A binder at this site on a bacterial flavodoxin-like domain-containing protein had to satisfy several kinds of chemistry at once. Loops rich in tryptophan and tyrosine offered nonpolar surface, exposed backbone groups offered hydrogen bonds, and charges of both signs lay nearby. The structures and outcomes described here were computed, not measured in an assay.

The target sequence was: MKTKIILTALTAMMITHDGLNAQTAKAPKKMLVAYFSHSGNTRTVAEQIREATGADIFEIEPAAAYPTNYQAVVDQAKKEVNSGFKPALKSKPENLGKYDIIFVGSPCWWYTIAPPVATFLSSYDLSGKTIAPFMTHEGSRMGHSEADIKKLCAGATLLPGLPVRGGSVQEAAPEVAKWLRRIGVIE

The starting minibinder was: QSFDLSDEEMERYYQEFKSEYDKLEKKYGEDNVSEEEEDKFYERMRKKLNIPNQESFIKFLFEI

Modelled complex:
Amino acid sequence: MKTKIILTALTAMMITHDGLNAQTAKAPKKMLVAYFSHSGNTRTVAEQIREATGADIFEIEPAAAYPTNYQAVVDQAKKEVNSGFKPALKSKPENLGKYDIIFVGSPCWWYTIAPPVATFLSSYDLSGKTIAPFMTHEGSRMGHSEADIKKLCAGATLLPGLPVRGGSVQEAAPEVAKWLRRIGVIE
Amino acid sequence: QSFDLSDEEMERYYQEFKSEYDKLEKKYGEDNVSEEEEDKFYERMRKKLNIPNQESFIKFLFEI
Repeated sequence: MKTKIILTALTAMMITHDGLNAQTAKAPKKMLVAYFSHSGNTRTVAEQIREATGADIFEIEPAAAYPTNYQAVVDQAKKEVNSGFKPALKSKPENLGKYDIIFVGSPCWWYTIAPPVATFLSSYDLSGKTIAPFMTHEGSRMGHSEADIKKLCAGATLLPGLPVRGGSVQEAAPEVAKWLRRIGVIE
Repeated sequence: QSFDLSDEEMERYYQEFKSEYDKLEKKYGEDNVSEEEEDKFYERMRKKLNIPNQESFIKFLFEI
């Protein structure tokens, strides 16, 4: 029997029935979607990734909530991004070390990742992990986020990121799936 | 809404902004672009891209 799961877990077609069961199967990669979301747009994309991959999911939440007033959050985010401020987070993920692939999601705030995501990335040793970034945006796409994530995650492998327009997140599942195939995470 | 970018306008804005941002970083070095230089850069880009107001420009840079 040849399924995509079997083919991706095996290096070649089965030689014998005995060989398939013991030596050619690989454990599935363990995956986490870690994201910060203010409006819910980034959460929508994170859930689409979880549905497509079966990953665990973790919401990055600052201990102190951002204001709901639009101009207030714009102004606070600008100050925080410009100063490199890393806000404290409400919680940490259980057993982060078990994951092979960590999807990292953020709205694009002032051309980069939001400060709570910077806190998350700087709080753990992610050496040897694979990081797949995704951003919600209204024109800046990935912004400067890939360079900033690479700097915070020395020793990790950074995959090409996915920019999703915030106004279109509800219809983004096909583009998410296309990206996941392009970066080799799903068939 | 009056400031929603078409796909073509969004792509043009992104490519021009990225090109100019990369030059700014090259000039000063990564992590050496001061807050003052970033603010000057943002105003130059708003004018260069002929973006009519700061609210539209902020929307380009900030996804809520």

Its three helices ended in a short tail that lay against the target's loops. Each trial was compared with the parent, the best design up to that point.

The first trial combined E38Y and E55K. Binder E38 had only grazed target N82, and E55 had no stable contact. The calculation suggested essentially unchanged binding, and the parent was kept. Y38 packed against N82, and binder Y42 gained a hydrogen bond to the same residue, without evident benefit.

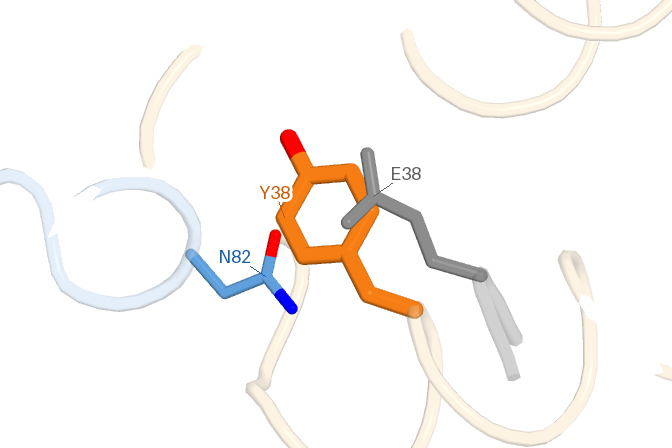
E38Y is shown beside target N82, with the old side chain gray, the new one orange and the target blue. These views use one predicted model apiece and draw its polar contacts as dashes; a bond that most other predictions lack is treated as absent in the text.

The second trial introduced Y42N, F60A and E63H. Y42 had rested on target W110 and F60 on target G139 and S140, while E63 hydrogen-bonded to target N41 and T136. With these mutations in place, predicted binding was far weaker than the parent's. The binder shifted, and although N42 and H63 found polar partners, the packing of both aromatic rings was gone. That loss was a plausible cause, though inseparable from the change at 63.

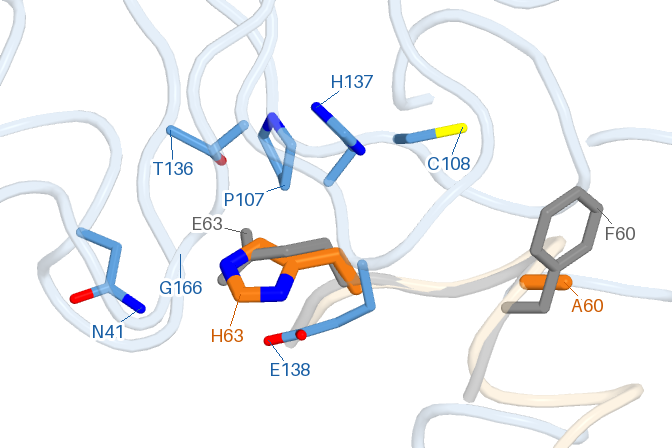
E63H and F60A are shown with target residues including N41, T136 and E138.

In the third trial, D39W, K59W and F60N replaced a salt bridge to target K78, a glancing contact with target Y70 and E138, and the ring lying on target G139 and S140. Predicted binding fell steeply. The model could not place this binder reliably, so no new contacts could explain the fall.

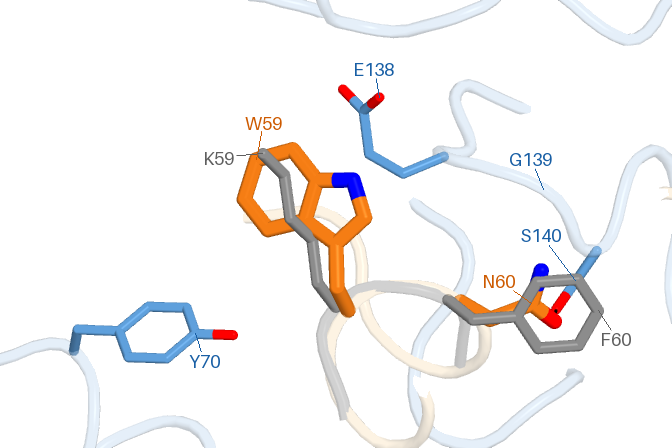
F60N and K59W are shown with target Y70, E138, G139 and S140.

The fourth trial made M10L, E11D and I64Y. M10 had touched target E138, G139 and R165, E11 had paired with target R141, and the terminal I64 had packed against target H38, S39 and Y70. All told, the variant was predicted to bind more strongly, and it became the parent. L10 retained only R165 and D11 lost the salt bridge, but Y64 added packing on target V73 and a hydrogen bond to the target backbone at T68. The larger ring was the likeliest contributor, although it was not tested alone.

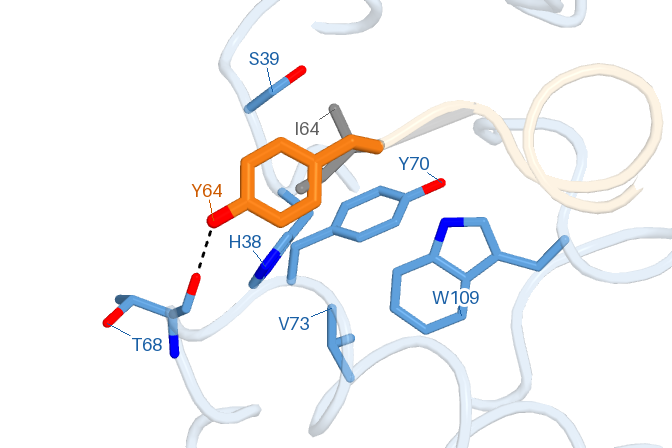
I64Y is shown with target H38, S39, T68, Y70, V73 and W109.

The fifth trial paired L5F with E38Y. L5 had no lasting contact in this parent, and E38 brushed target N82. Evaluation suggested better binding, and both mutations were carried forward. F5 made no steady contact, while Y38 packed on N82. Binder Y42 gained contacts with target K78 and N82, and binder D11 formed a salt bridge with target R141. Since E38Y had brought no gain in its earlier pairing, it could not simply be given the credit.

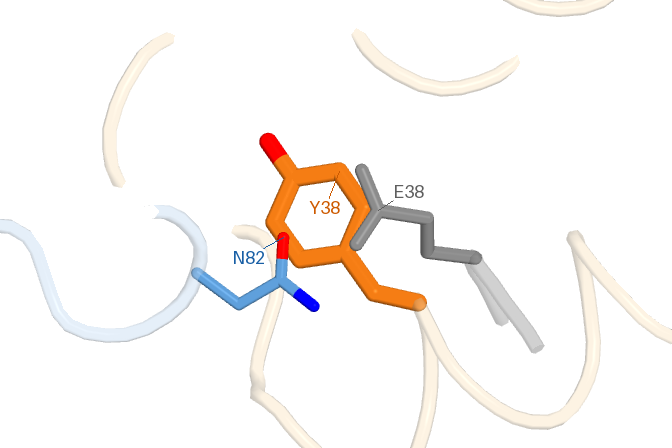
E38Y is shown beside target N82.

The sixth trial combined F17Q, D31E and E63R. F17 had packed on target Y111, D31 had paired with target K151, and E63 had sat near the like charge of target E138. With the three in place, modelled binding was much weaker than the parent's. R63 formed a salt bridge with E138 but lacked the hydrogen bonds to target N41 and T136, and Q17 and E31 lost their partners. The new charge pair apparently could not offset the other changes.

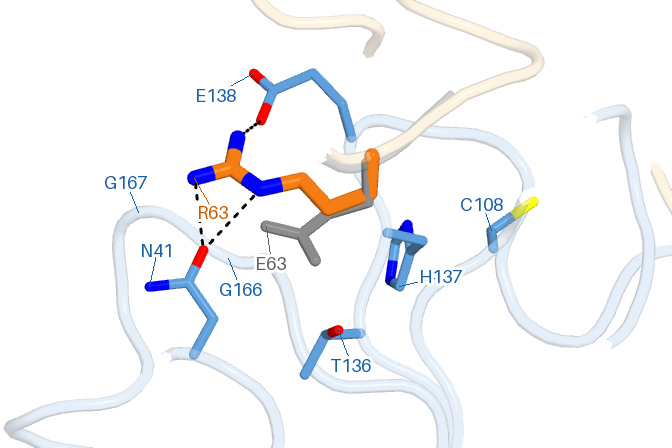
E63R is shown with target residues including N41, T136 and E138.

The seventh trial made I58V and Y64W. I58 had lain against target V74 and W110, and Y64 against target H38, S39, Y70 and V73. Predicted binding moved in neither direction, so the parent stayed. Both replacements preserved that packing, though W64 lacked the hydrogen bond to target T68. This suggested that a large ring mattered more there than the tyrosine hydroxyl.

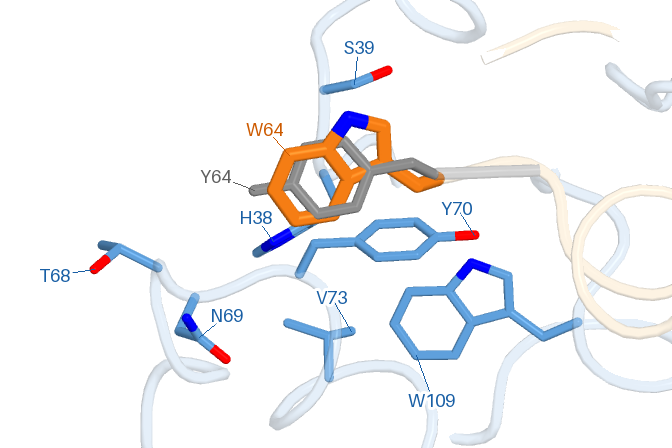
Y64W is shown with target residues including H38, S39, T68, Y70 and V73.

The eighth trial introduced L10I, K18L and I58F. L10 had skimmed target E138, G139 and R165, K18 had skimmed target Y111, and I58 had packed on target V74 and W110. Overall, the variant was expected to bind more weakly. The binder shifted, bringing I10 onto target Y111, S140 and G143, while L18 made no stable contact and F58 lost V74. Either branching at 10 or bulk at 58 might have disturbed the fit.

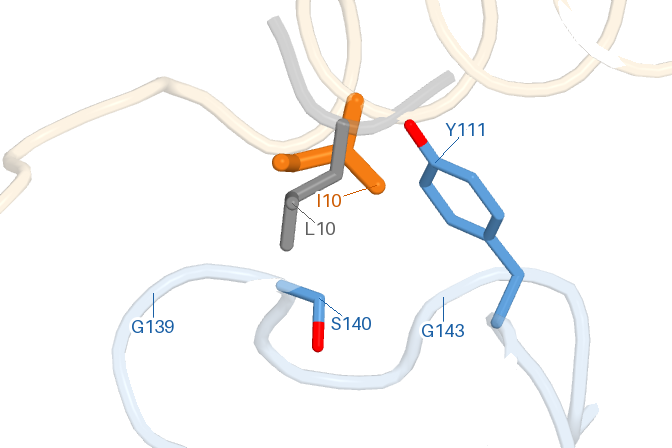
L10I is shown with target Y111, G139, S140 and G143, the old binder laid onto the new pose.

The ninth trial paired V33I with E63G. V33 had hardly reached target N82, whereas E63 hydrogen-bonded to target N41 and T136 and packed on T136, H137 and G166. The calculation suggested about the same binding, and the parent was retained. I33 stayed peripheral, and G63 kept only the backbone hydrogen bonds to target C108 and W109. The glutamate side chain thus seemed dispensable, perhaps because repulsion from target E138 offset its favorable contacts.

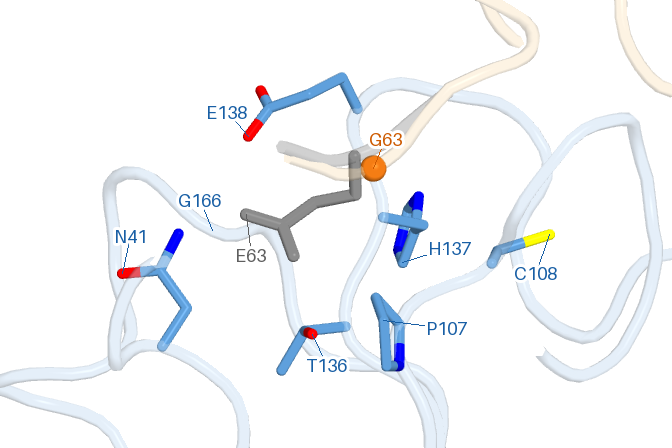
E63G is shown with target residues including N41, C108, T136 and E138.

The tenth trial made D11N and F62A. D11 had paired with target R141, and F62 had nestled among target Y70, V73, V74, A77, W109 and W110. With both mutations in place, predicted binding was far weaker than the parent's. The salt bridge vanished, A62 packed only on W109, and the binder shifted. Emptying the hydrophobic pocket was the likelier cause, since the fourth trial had succeeded without that salt bridge.

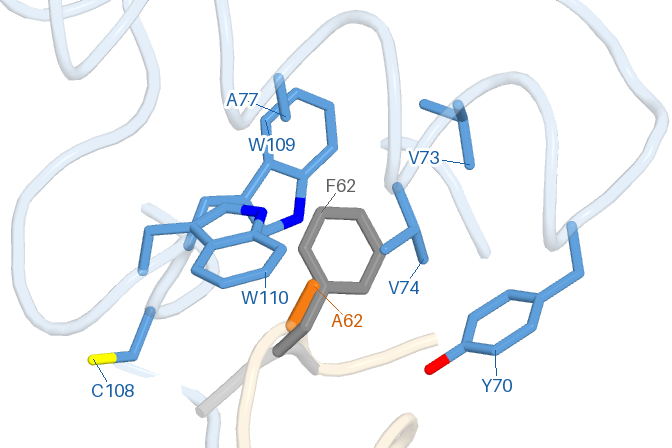
F62A is shown with target residues including Y70, V73, V74, A77, W109 and W110.

The eleventh trial combined I58M, F62V and E63M, altering the two side chains that shared target V74 and W110 and the glutamate beside target T136. Predicted binding dropped sharply. In a shifted pose, M58 moved to target Y70, M63 packed broadly, and V62 retained packing only on target V74, W109 and W110. Valine, like alanine, was probably too small for the pocket, though the other mutations may have contributed.

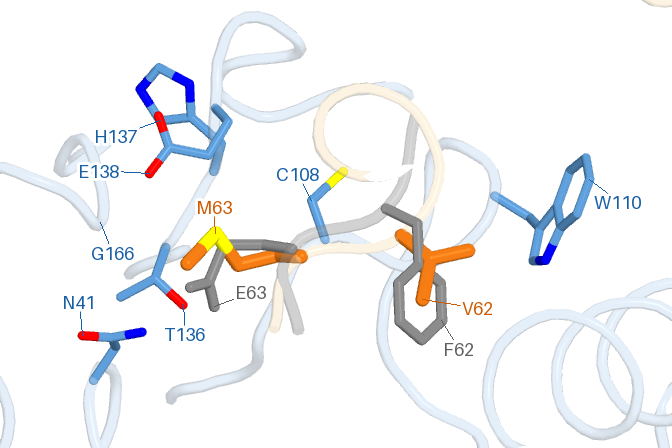
E63M and F62V are shown with target residues including N41, W110, T136 and E138.

The twelfth trial introduced K18Q, E25V and Y64G. K18 had brushed target Y111, E25 had hydrogen-bonded to target H144, and Y64 had covered target H38, S39, Y70 and V73. On balance, the variant was predicted to bind more weakly. Q18 gained hydrogen bonds to Y111, but V25 and G64 scarcely reached the target. Losing the terminal ring probably outweighed the polar gains.

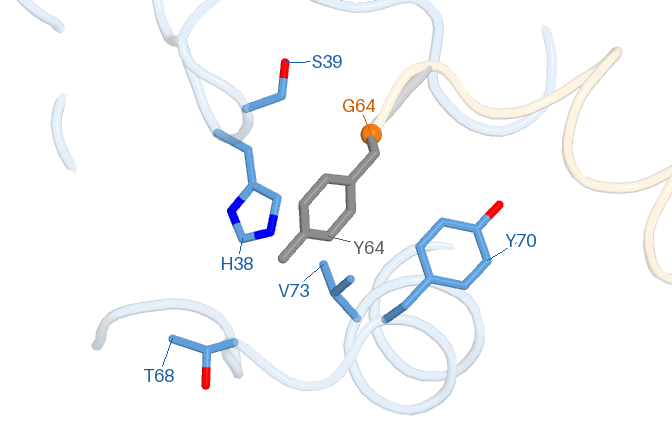
Y64G is shown with target H38, S39, T68, Y70 and V73.

The thirteenth trial paired L10D with K59R. L10 had lain loosely by target E138, G139 and R165, and K59 had packed on E138. Evaluation suggested much poorer binding. D10 formed a salt bridge with R165, while R59 largely let go of E138. A carboxylate near E138 might have been costly to desolvate, but the contacts did not explain so large a decline.

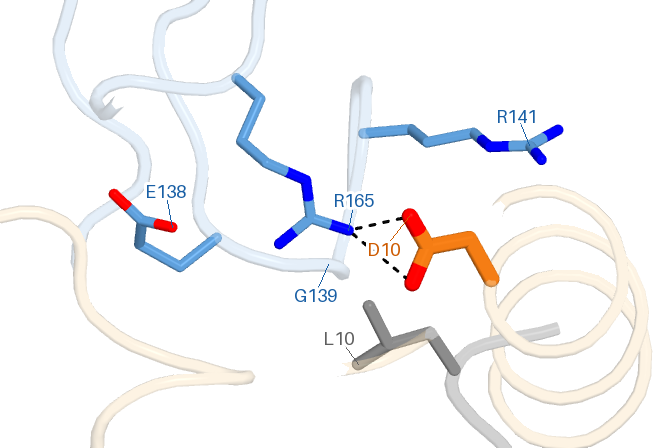
L10D is shown with target E138, G139, R141 and R165.

The fourteenth trial made Y21V and E63L. Y21 had spanned target Y111 and H144, and E63 had hydrogen-bonded to target N41 and T136. With this pair in place, computed binding was far weaker than the parent's. V21 lost Y111, and L63 kept its backbone bonds but set a nonpolar side chain against polar groups. Given that glycine had been tolerated, an ill-suited occupant may have cost more than an empty space, although Y21V could equally have been responsible.

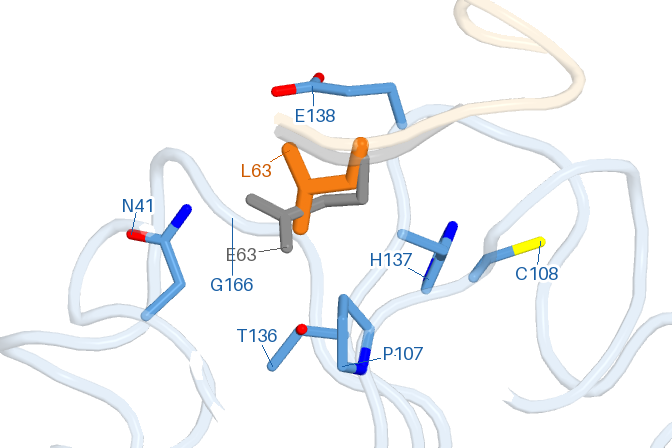
E63L is shown with target residues including N41, T136, H137 and E138.

The fifteenth trial combined E25V and Q54E. E25 had hydrogen-bonded to target H144, and Q54 had no persistent contact. Predicted binding rose, and this variant became the parent. Neither new side chain touched the target steadily, but binder E30 took over the hydrogen bond to H144. The contacts offered no clear reason for the gain.

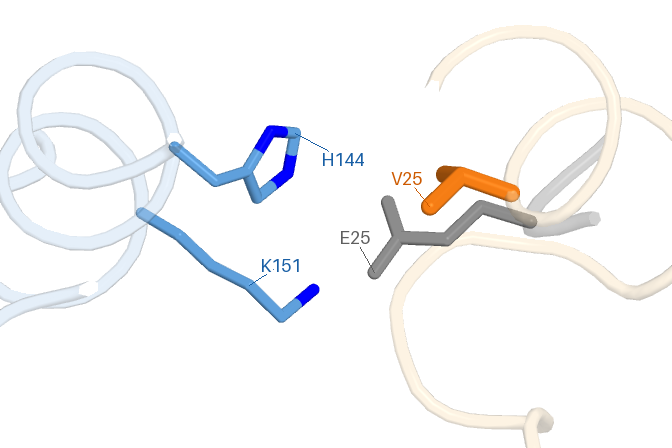
E25V is shown with target H144 and K151.

The sixteenth trial made D31G and F57L. D31 had formed a salt bridge with target K151, and F57 had no steady partner. All told, the variant was predicted to bind no differently, and the parent stood. G31 gave up the salt bridge and L57 remained uninvolved, suggesting that this peripheral charge pair contributed little.

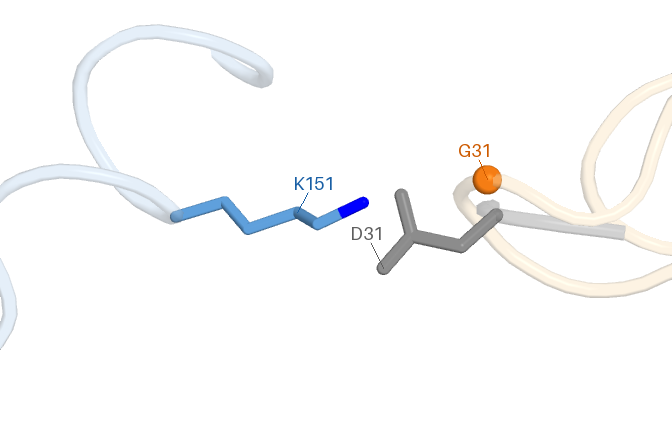
D31G is shown beside target K151.

The best design came from the fifteenth trial and carried L5F, M10L, E11D, E25V, E38Y, Q54E and I64Y. It was predicted to bind far better than the starting design, with a confidently modelled interface.

Its sequence was: QSFDFSDEELDRYYQEFKSEYDKLVKKYGEDNVSEEEYDKFYERMRKKLNIPNEESFIKFLFEY

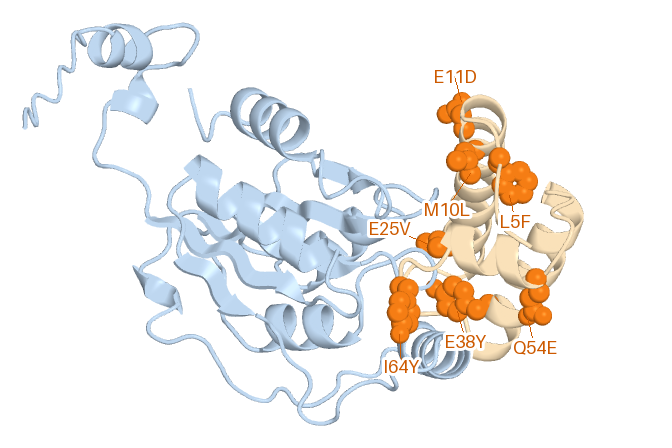
The final complex is shown with the target pale blue, the binder pale orange and the side chains changed from the start as orange spheres.

The predictions favored an aromatic binder tail fastened by backbone hydrogen bonds to target S39, C108, W109, W110, Y111 and S140. They favored phenylalanine at binder position 62 to fill the hydrophobic pocket, tyrosine or tryptophan at 64, and isoleucine or valine at 58. Binder position 63 accepted glutamate or glycine, whereas every variant with histidine, arginine, methionine or leucine there fared much worse. The binder's rings at 17, 21, 42 and 60 appeared worth keeping, as did leucine at 10, though all these inferences rested on combined mutations. The changes to avoid were those that gave up aromatic packing or displaced the binder, for which new salt bridges offered no predicted rescue.